A glutamate on one of the target's β-strands is the landmark of this site, an acidic side chain met by both the first and third binding loops of the starting nanobody. The target is a pyridoxamine 5'-phosphate oxidase N-terminal domain-containing protein from Ktedonobacterales.

Target sequence: MSLELNPHVTERLRSDEIAWLNTVRPDGRPHSIPVWFLWEEESILIFSKPDNQKIRNLRQNHFVTLTLDNTRGGGDVVILEGTAELLEVGAANASIPTYNEKYSDGLKRIGVSPENFTKLYSQPIRIAITRLVG

Starting nanobody: EVQLVESGGGLVQAGGSLRLSCAASGFTFSDRIMYWYRQAPGKEREWVAAIFRRGTAKYADSVKGRFTISRDNSKNTVYLQMNSLKPEDTAVYYCNVPVTTWGKGSESYWGQGTQVTVSS

Folding the sequences together gives this model.
Amino acid sequence: MSLELNPHVTERLRSDEIAWLNTVRPDGRPHSIPVWFLWEEESILIFSKPDNQKIRNLRQNHFVTLTLDNTRGGGDVVILEGTAELLEVGAANASIPTYNEKYSDGLKRIGVSPENFTKLYSQPIRIAITRLVG
Amino acid sequence: EVQLVESGGGLVQAGGSLRLSCAASGFTFSDRIMYWYRQAPGKEREWVAAIFRRGTAKYADSVKGRFTISRDNSKNTVYLQMNSLKPEDTAVYYCNVPVTTWGKGSESYWGQGTQVTVSS
Repeated sequence: MSLELNPHVTERLRSDEIAWLNTVRPDGRPHSIPVWFLWEEESILIFSKPDNQKIRNLRQNHFVTLTLDNTRGGGDVVILEGTAELLEVGAANASIPTYNEKYSDGLKRIGVSPENFTKLYSQPIRIAITRLVG
Repeated sequence: EVQLVESGGGLVQAGGSLRLSCAASGFTFSDRIMYWYRQAPGKEREWVAAIFRRGTAKYADSVKGRFTISRDNSKNTVYLQMNSLKPEDTAVYYCNVPVTTWGKGSESYWGQGTQVTVSS
């Protein structure tokens, strides 16, 4: 029924700060950007600014890949395939405390309160992981 | 066709209980996170609860400890048990699911809603 991930991959999903989210533009050209994310319940939660390029891409094409790489030489790369869903405002609110816990140092670094971050990054995206590629 | 049909609403006195149901069809129910929202007159729709594929539940602070969301995958049904109801819980309650369709990306589906009225 669901994808089973080994302990190494699940630890990377729990602990890595960024993932590279790959989406497809309406004209077929690829798009890749770094994102913060939370791994929960076999899915990935991202909070995004509304109406940016990745959101426009996902309105037409829900297929994504995610890449985790925290090495300089590419020696331990995690690549996942998934399908992305744009959630209604508020649908991920219960996960905000856990998300803020993961990114407490990151929020301090960029000088943004958790409240202001939530206002700015108001579009939740949930990605169901369908395949471990490598 | 995705369809969501809520039922179980009604009039109840403060302190009472109601159980809402949402029957779902047109998608693979067991693969989806299911959501309850509510909308009081003159207010924006607000999230109430979510239930993940394997049964983990999340709640808005305003209902935590009083409401319980559950699911029965064999019946394609999600439930909301509402206890210790207060007048401020008065709203139309909606079931919601985001679903992707080929060629259209992500799209959100809503039921017709069921009215809950809590009298003081």

Every structure and binding change here is a computer prediction, not a measurement. Numbering is sequential along each chain, not by an antibody scheme.

That glutamate is the target's Glu85, which starts out in a salt bridge with the binder's Arg32. The binder's CDR2 loop faces target Glu41 and Glu42, its framework covers Glu88 to Ala94, and CDR3 lies along Glu85 to Glu88. Each candidate mutates the current lead, the best design so far, and is compared with it.

What does Arg53→Tyr/Ser108→His do to the starting design?

Result: The pair is computed to be unfavorable. Binder Arg53 only grazes target Glu41 and Glu42, while Ser108 hydrogen-bonds to Glu88. The candidate has no reliable pose, so neither mutation can be singled out.

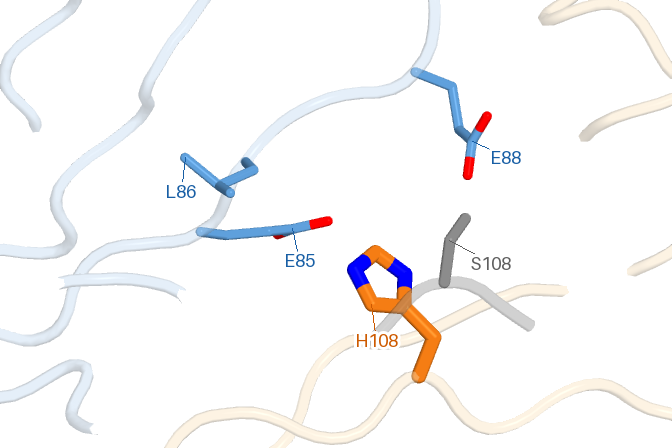
Ser108→His near target Glu85, Leu86 and Glu88, with the old side chain gray, the new one orange and the target blue. Here and below, any dashes link polar atoms that lie close in one sampled model; the description keeps to bonds found in a majority of the models.

How does Thr100→Ile fare in CDR3?

Result: It is computed to be unfavorable. The binder's threonine rests against target His62 and Glu85. Isoleucine keeps the branched shape without the hydroxyl, but the model cannot place the candidate with confidence, leaving the cause open.

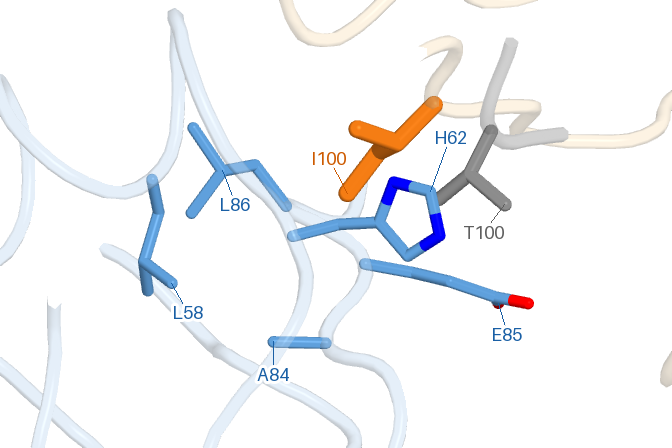
Thr100→Ile beside target His62 and Glu85.

What about Ser106→Tyr?

Result: This mutation is computed to be unfavorable. Binder Ser106 sits against target Glu85 and Leu86 and hydrogen-bonds to the Leu86 backbone. No dependable pose emerges with tyrosine, whose ring may be too bulky here.

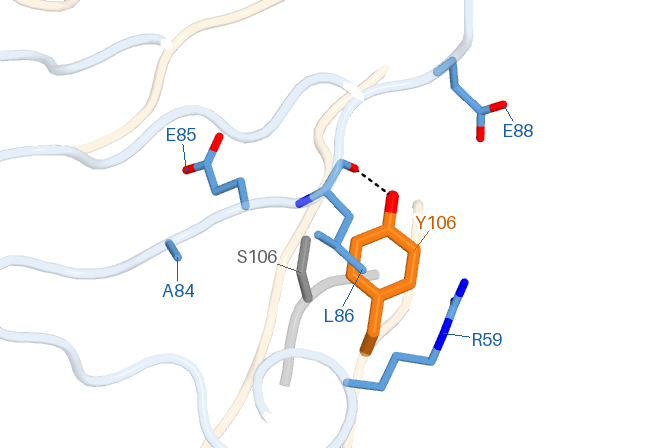
Ser106→Tyr near target Arg59, Glu85 and Leu86.

What happens with Thr100→Leu/Trp102→Thr?

Result: Together they are computed to be favorable, giving a new lead. Binder Leu100 keeps target His62 and trades Glu85 for Thr83, while position 102 has no steady contact before or after. Elsewhere, binder Tyr35 picks up target Leu87 and Arg53 picks up Ala128, though Tyr37 loses a hydrogen bond to the Val89 backbone. Leucine's reach may help, but the mutations are not separated.

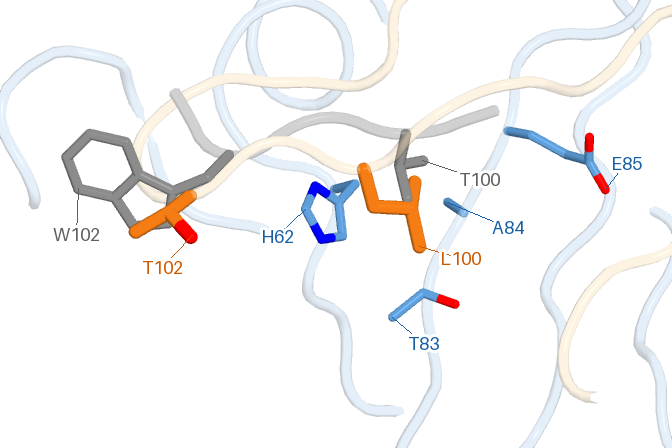
Thr100→Leu/Trp102→Thr, with target His62, Thr83 and Glu85.

How does this lead respond to Ser106→Thr?

Result: The change is computed to be unfavorable. The binder's serine now only skims the target, whereas threonine packs against Glu85 and Leu86. Binder Phe52 also gains target Glu40, and Tyr35 loses Leu87. These contacts do not clearly explain the decline.

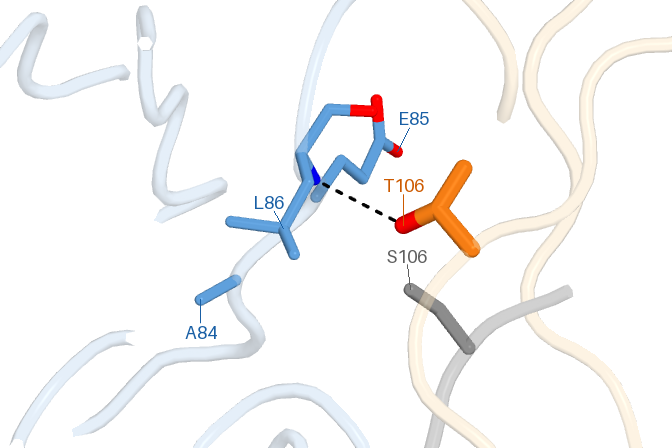
Ser106→Thr beside target Ala84, Glu85 and Leu86.

What comes of Phe52→Val/Leu100→Phe?

Result: This candidate is computed to be strongly unfavorable, and its pose is uncertain. In the lead, binder Phe52 lies against target Glu41 and Arg126, a span valine may be too short to cover. Leu100, which touches His62 and Thr83, changes too, so either mutation could be responsible.

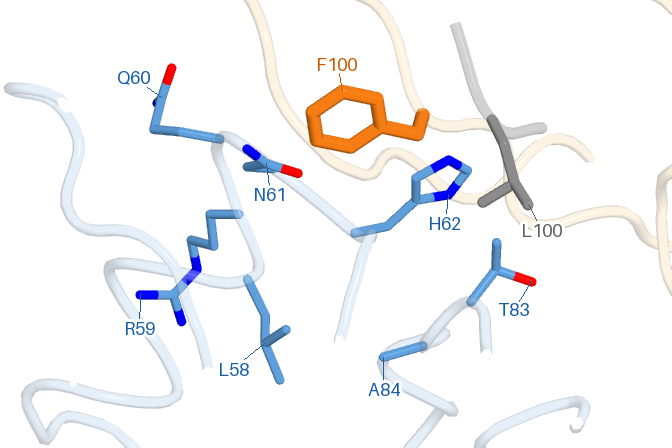
Leu100→Phe near target Gln60, His62 and Thr83.

What is the effect of Tyr35→Ile in CDR1?

Result: The swap is computed to be strongly unfavorable, with no trustworthy pose. Binder Tyr35 hydrogen-bonds to target Glu85 and packs against Leu87. Isoleucine has neither the hydroxyl nor the long, flat ring, which plausibly accounts for the loss.

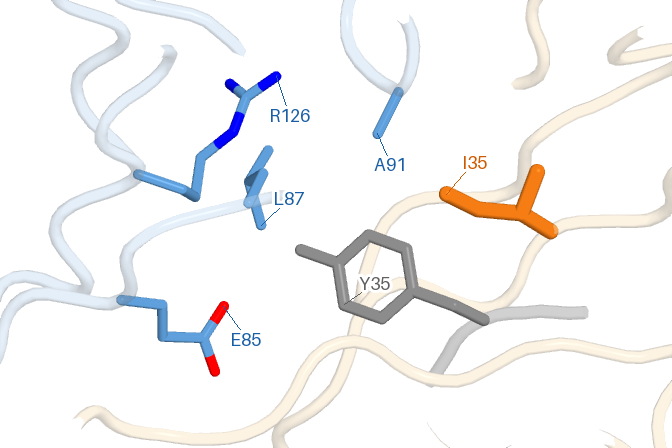
Tyr35→Ile near target Glu85, Leu87 and Ala91.

Where does Leu100→Tyr take the design?

Result: Tyrosine is computed to be favorable and joins the lead. Where leucine touched target His62 and Thr83, it lies along Gln60, Asn61 and His62 and hydrogen-bonds to the Gln60 backbone. A ring with a polar tip seems to suit this polar stretch. Binder Tyr37 and Ser106 also gain hydrogen bonds to the target backbone, while Arg53 lets go of Glu42 and Ala128.

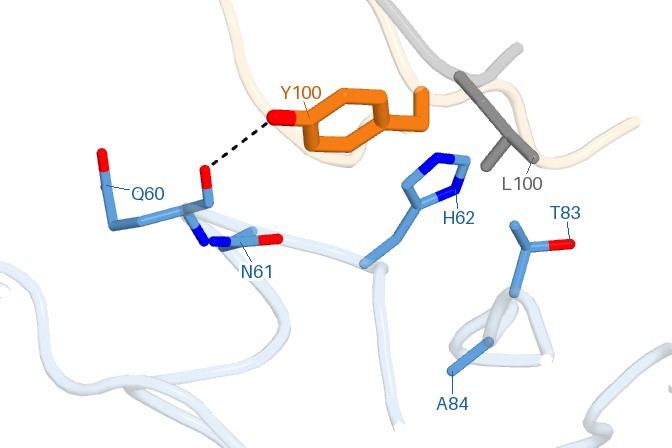
Leu100→Tyr beside target Gln60, Asn61 and His62.

How about Arg32→Leu/Tyr35→Glu/Tyr59→Ser?

Result: The trio is computed to be strongly unfavorable and cannot be placed reliably. It removes binder Arg32's salt bridge to target Glu85 and the Tyr35 ring that rests on Ala91, while Tyr59 was only brushing Ala94. A new negative charge near Glu85 could be repelled, though no single cause is isolated.

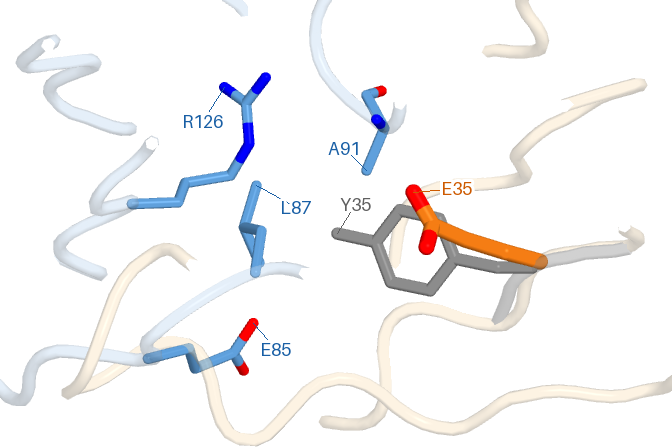
Tyr35→Glu, laid onto the earlier design's pose, near target Glu85 and Ala91.

What does Pro98→Val do here?

Result: In this lead it is computed to be strongly unfavorable. Binder Pro98 packs against target Glu85, and the valine candidate has no convincing pose. Proline restricts the backbone, so this version of CDR3 may depend on it for shape.

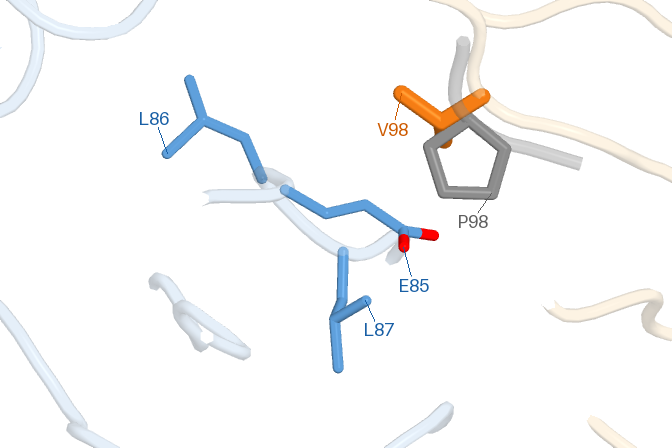
Pro98→Val beside target Glu85, Leu86 and Leu87.

How does Arg54→Asn/Asn96→His/Ser106→Leu turn out?

Result: The combination is computed to be favorable, and all three mutations carry forward. Binder Asn54 hydrogen-bonds to target Glu41, replacing arginine's links to Ser2 and Glu42. His96 packs against Glu88, which asparagine hardly reached. Leu106 gives up serine's hydrogen bond to the Leu58 backbone, but keeps its contacts with Arg59 and adds packing on Glu85 and Leu86. Binder Tyr35 also regains its bond to Glu85, and Arg53 returns to Glu42 and Ala128. This candidate alone cannot divide the credit.

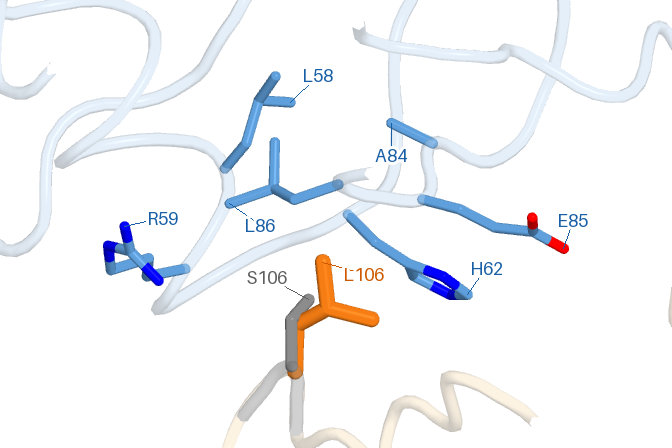
Ser106→Leu among target Arg59, Glu85 and Leu86.

What follows from Arg32→Ala/Tyr59→Lys/Ser108→Asn?

Result: These mutations are computed to be unfavorable. Binder Ala32 has no steady contact, losing arginine's salt bridge to target Glu85 and hydrogen bond to Thr83. Asn108 preserves the bond to Glu88, and position 59 still only grazes Ala94. Losing Arg32 is the likeliest cost, even though binder Arg53 gains a salt bridge to Glu42.

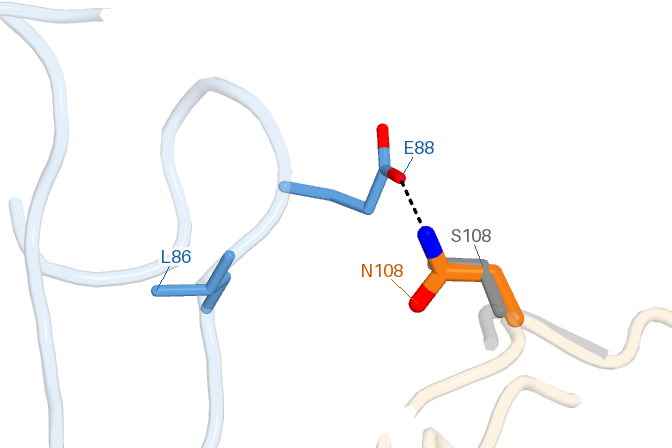
Ser108→Asn beside target Leu86 and Glu88.

What if Leu106→Ser restores the original residue?

Result: The reversal is computed to be unfavorable. The binder's serine recovers the hydrogen bond to the target's Leu58 backbone but loses the packing on Arg59, Glu85 and Leu86. This isolates leucine's benefit and suggests that filling the space is worth more than that bond.

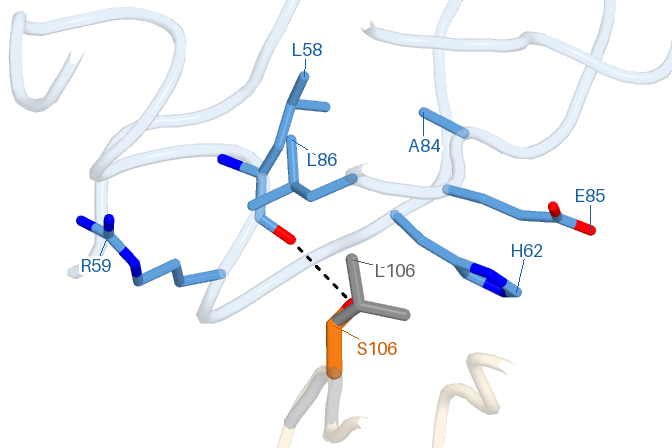
Leu106→Ser among target Leu58, Arg59, Glu85 and Leu86.

How does Arg32→Ser/Tyr35→Asp/Leu106→Val compare?

Result: The set is computed to be strongly unfavorable, with no settled pose. It removes binder Arg32 and Tyr35, both bonded to target Glu85, adds an acid nearby and shortens the side chain at 106. Any of these could contribute.

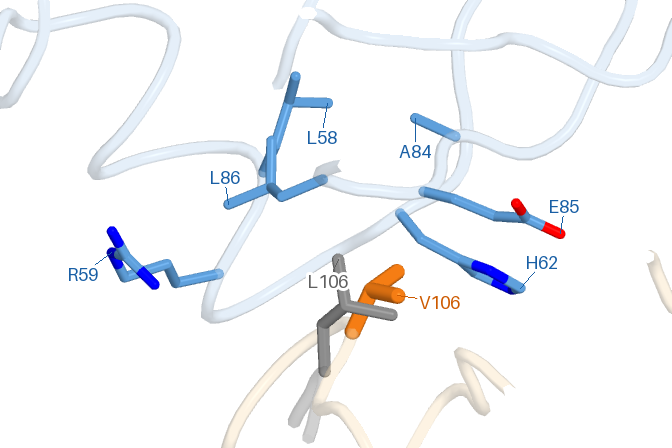
Leu106→Val, laid onto the earlier design's pose, near target Arg59, Glu85 and Leu86.

What does Gly105→Asp/Leu106→Ile bring?

Result: This pair is computed to be strongly unfavorable, and its placement is unclear. Binder Gly105 just brushes target Arg59, to which Leu106 makes a backbone hydrogen bond. Replacing flexible glycine or branching the next side chain close to the backbone might disturb that arrangement.

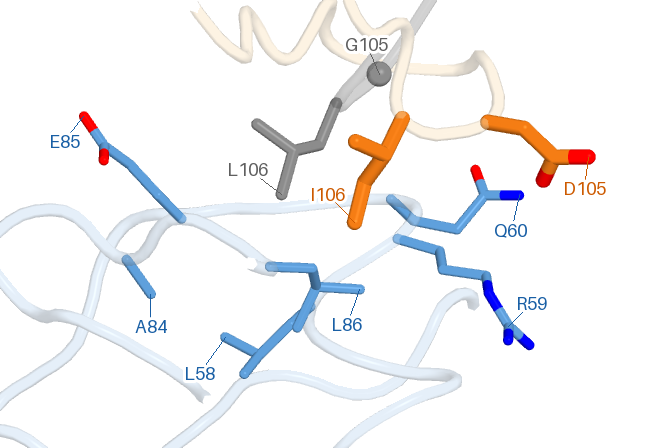
Gly105→Asp/Leu106→Ile near target Arg59, Gln60 and Leu86.

And Tyr100→Pro/Leu106→Ser?

Result: The double mutation is computed to be strongly unfavorable. Binder Pro100 keeps only target His62, and Ser106 only Glu85. New backbone hydrogen bonds from binder Lys104 and Gly105 do not compensate. Serine alone cost less, so replacing the tyrosine probably adds to the damage.

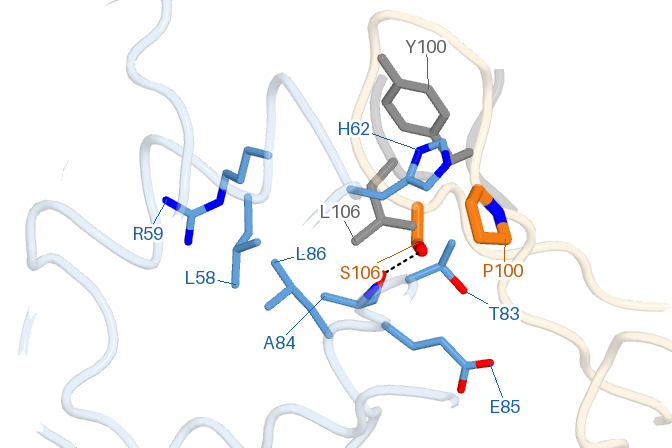
Tyr100→Pro/Leu106→Ser near target Arg59, His62 and Glu85.

What does Pro98→Val do in the current lead?

Result: This time it is computed to be favorable, and it is kept. Valine packs against target Glu85 just as proline does, so the contacts offer no explanation. Since the earlier attempt, the binder has acquired Asn54, His96 and Leu106, which may let CDR3 hold its shape without proline.

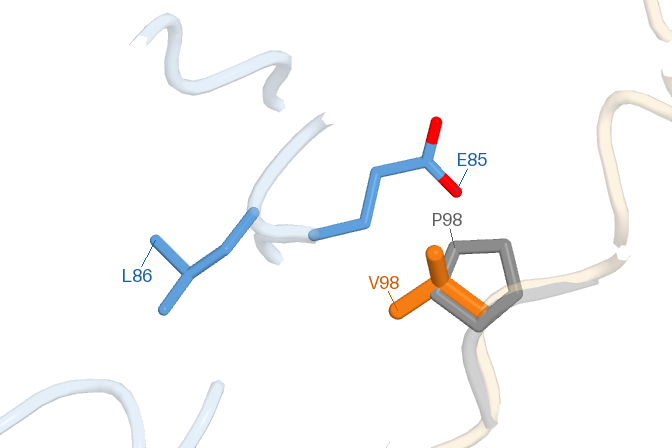
Pro98→Val beside target Glu85 and Leu86.

That candidate is the best overall, with a confidently modelled interface and predicted binding far better than at the start. It carries Arg54→Asn/Asn96→His/Pro98→Val/Thr100→Tyr/Trp102→Thr/Ser106→Leu.

Final nanobody: EVQLVESGGGLVQAGGSLRLSCAASGFTFSDRIMYWYRQAPGKEREWVAAIFRNGTAKYADSVKGRFTISRDNSKNTVYLQMNSLKPEDTAVYYCHVVVYTTGKGLESYWGQGTQVTVSS

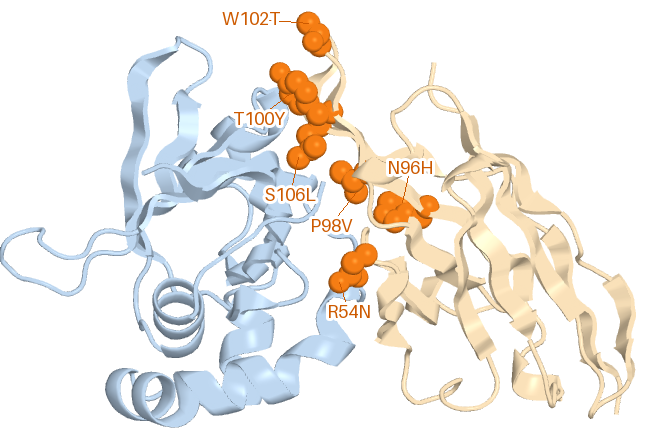
The final complex, with the target pale blue, the binder pale orange and side chains that differ from the start as orange spheres.

So what does this target want? The predictions favor a binder that meets its glutamates with hydrogen-bond donors and broad side chains. Binder Tyr35 bonds to target Glu85, while Tyr37, His96, Ser108 and Trp110 surround Glu88. Phe52, Asn54 and Thr56 meet Glu41, and Trp47 covers the small residues Gly90, Ala91 and Ala94. The clearest preferences are in CDR3: tyrosine at 100 to lie along target Gln60 to His62, and leucine at 106 to fill the space between Arg59 and Leu86.

The predictions argue against replacing binder Tyr35, especially with an acid, though the acids appear only alongside other mutations. At 106, serine, threonine and tyrosine are disfavored, and valine and isoleucine appear only in losing combinations. Arg32 looks worth keeping because every candidate without it does worse, although it is not among the final design's main contacts. Valine at 98 is favored only in the later background, so a mutation's verdict is worth revisiting once its neighbors change.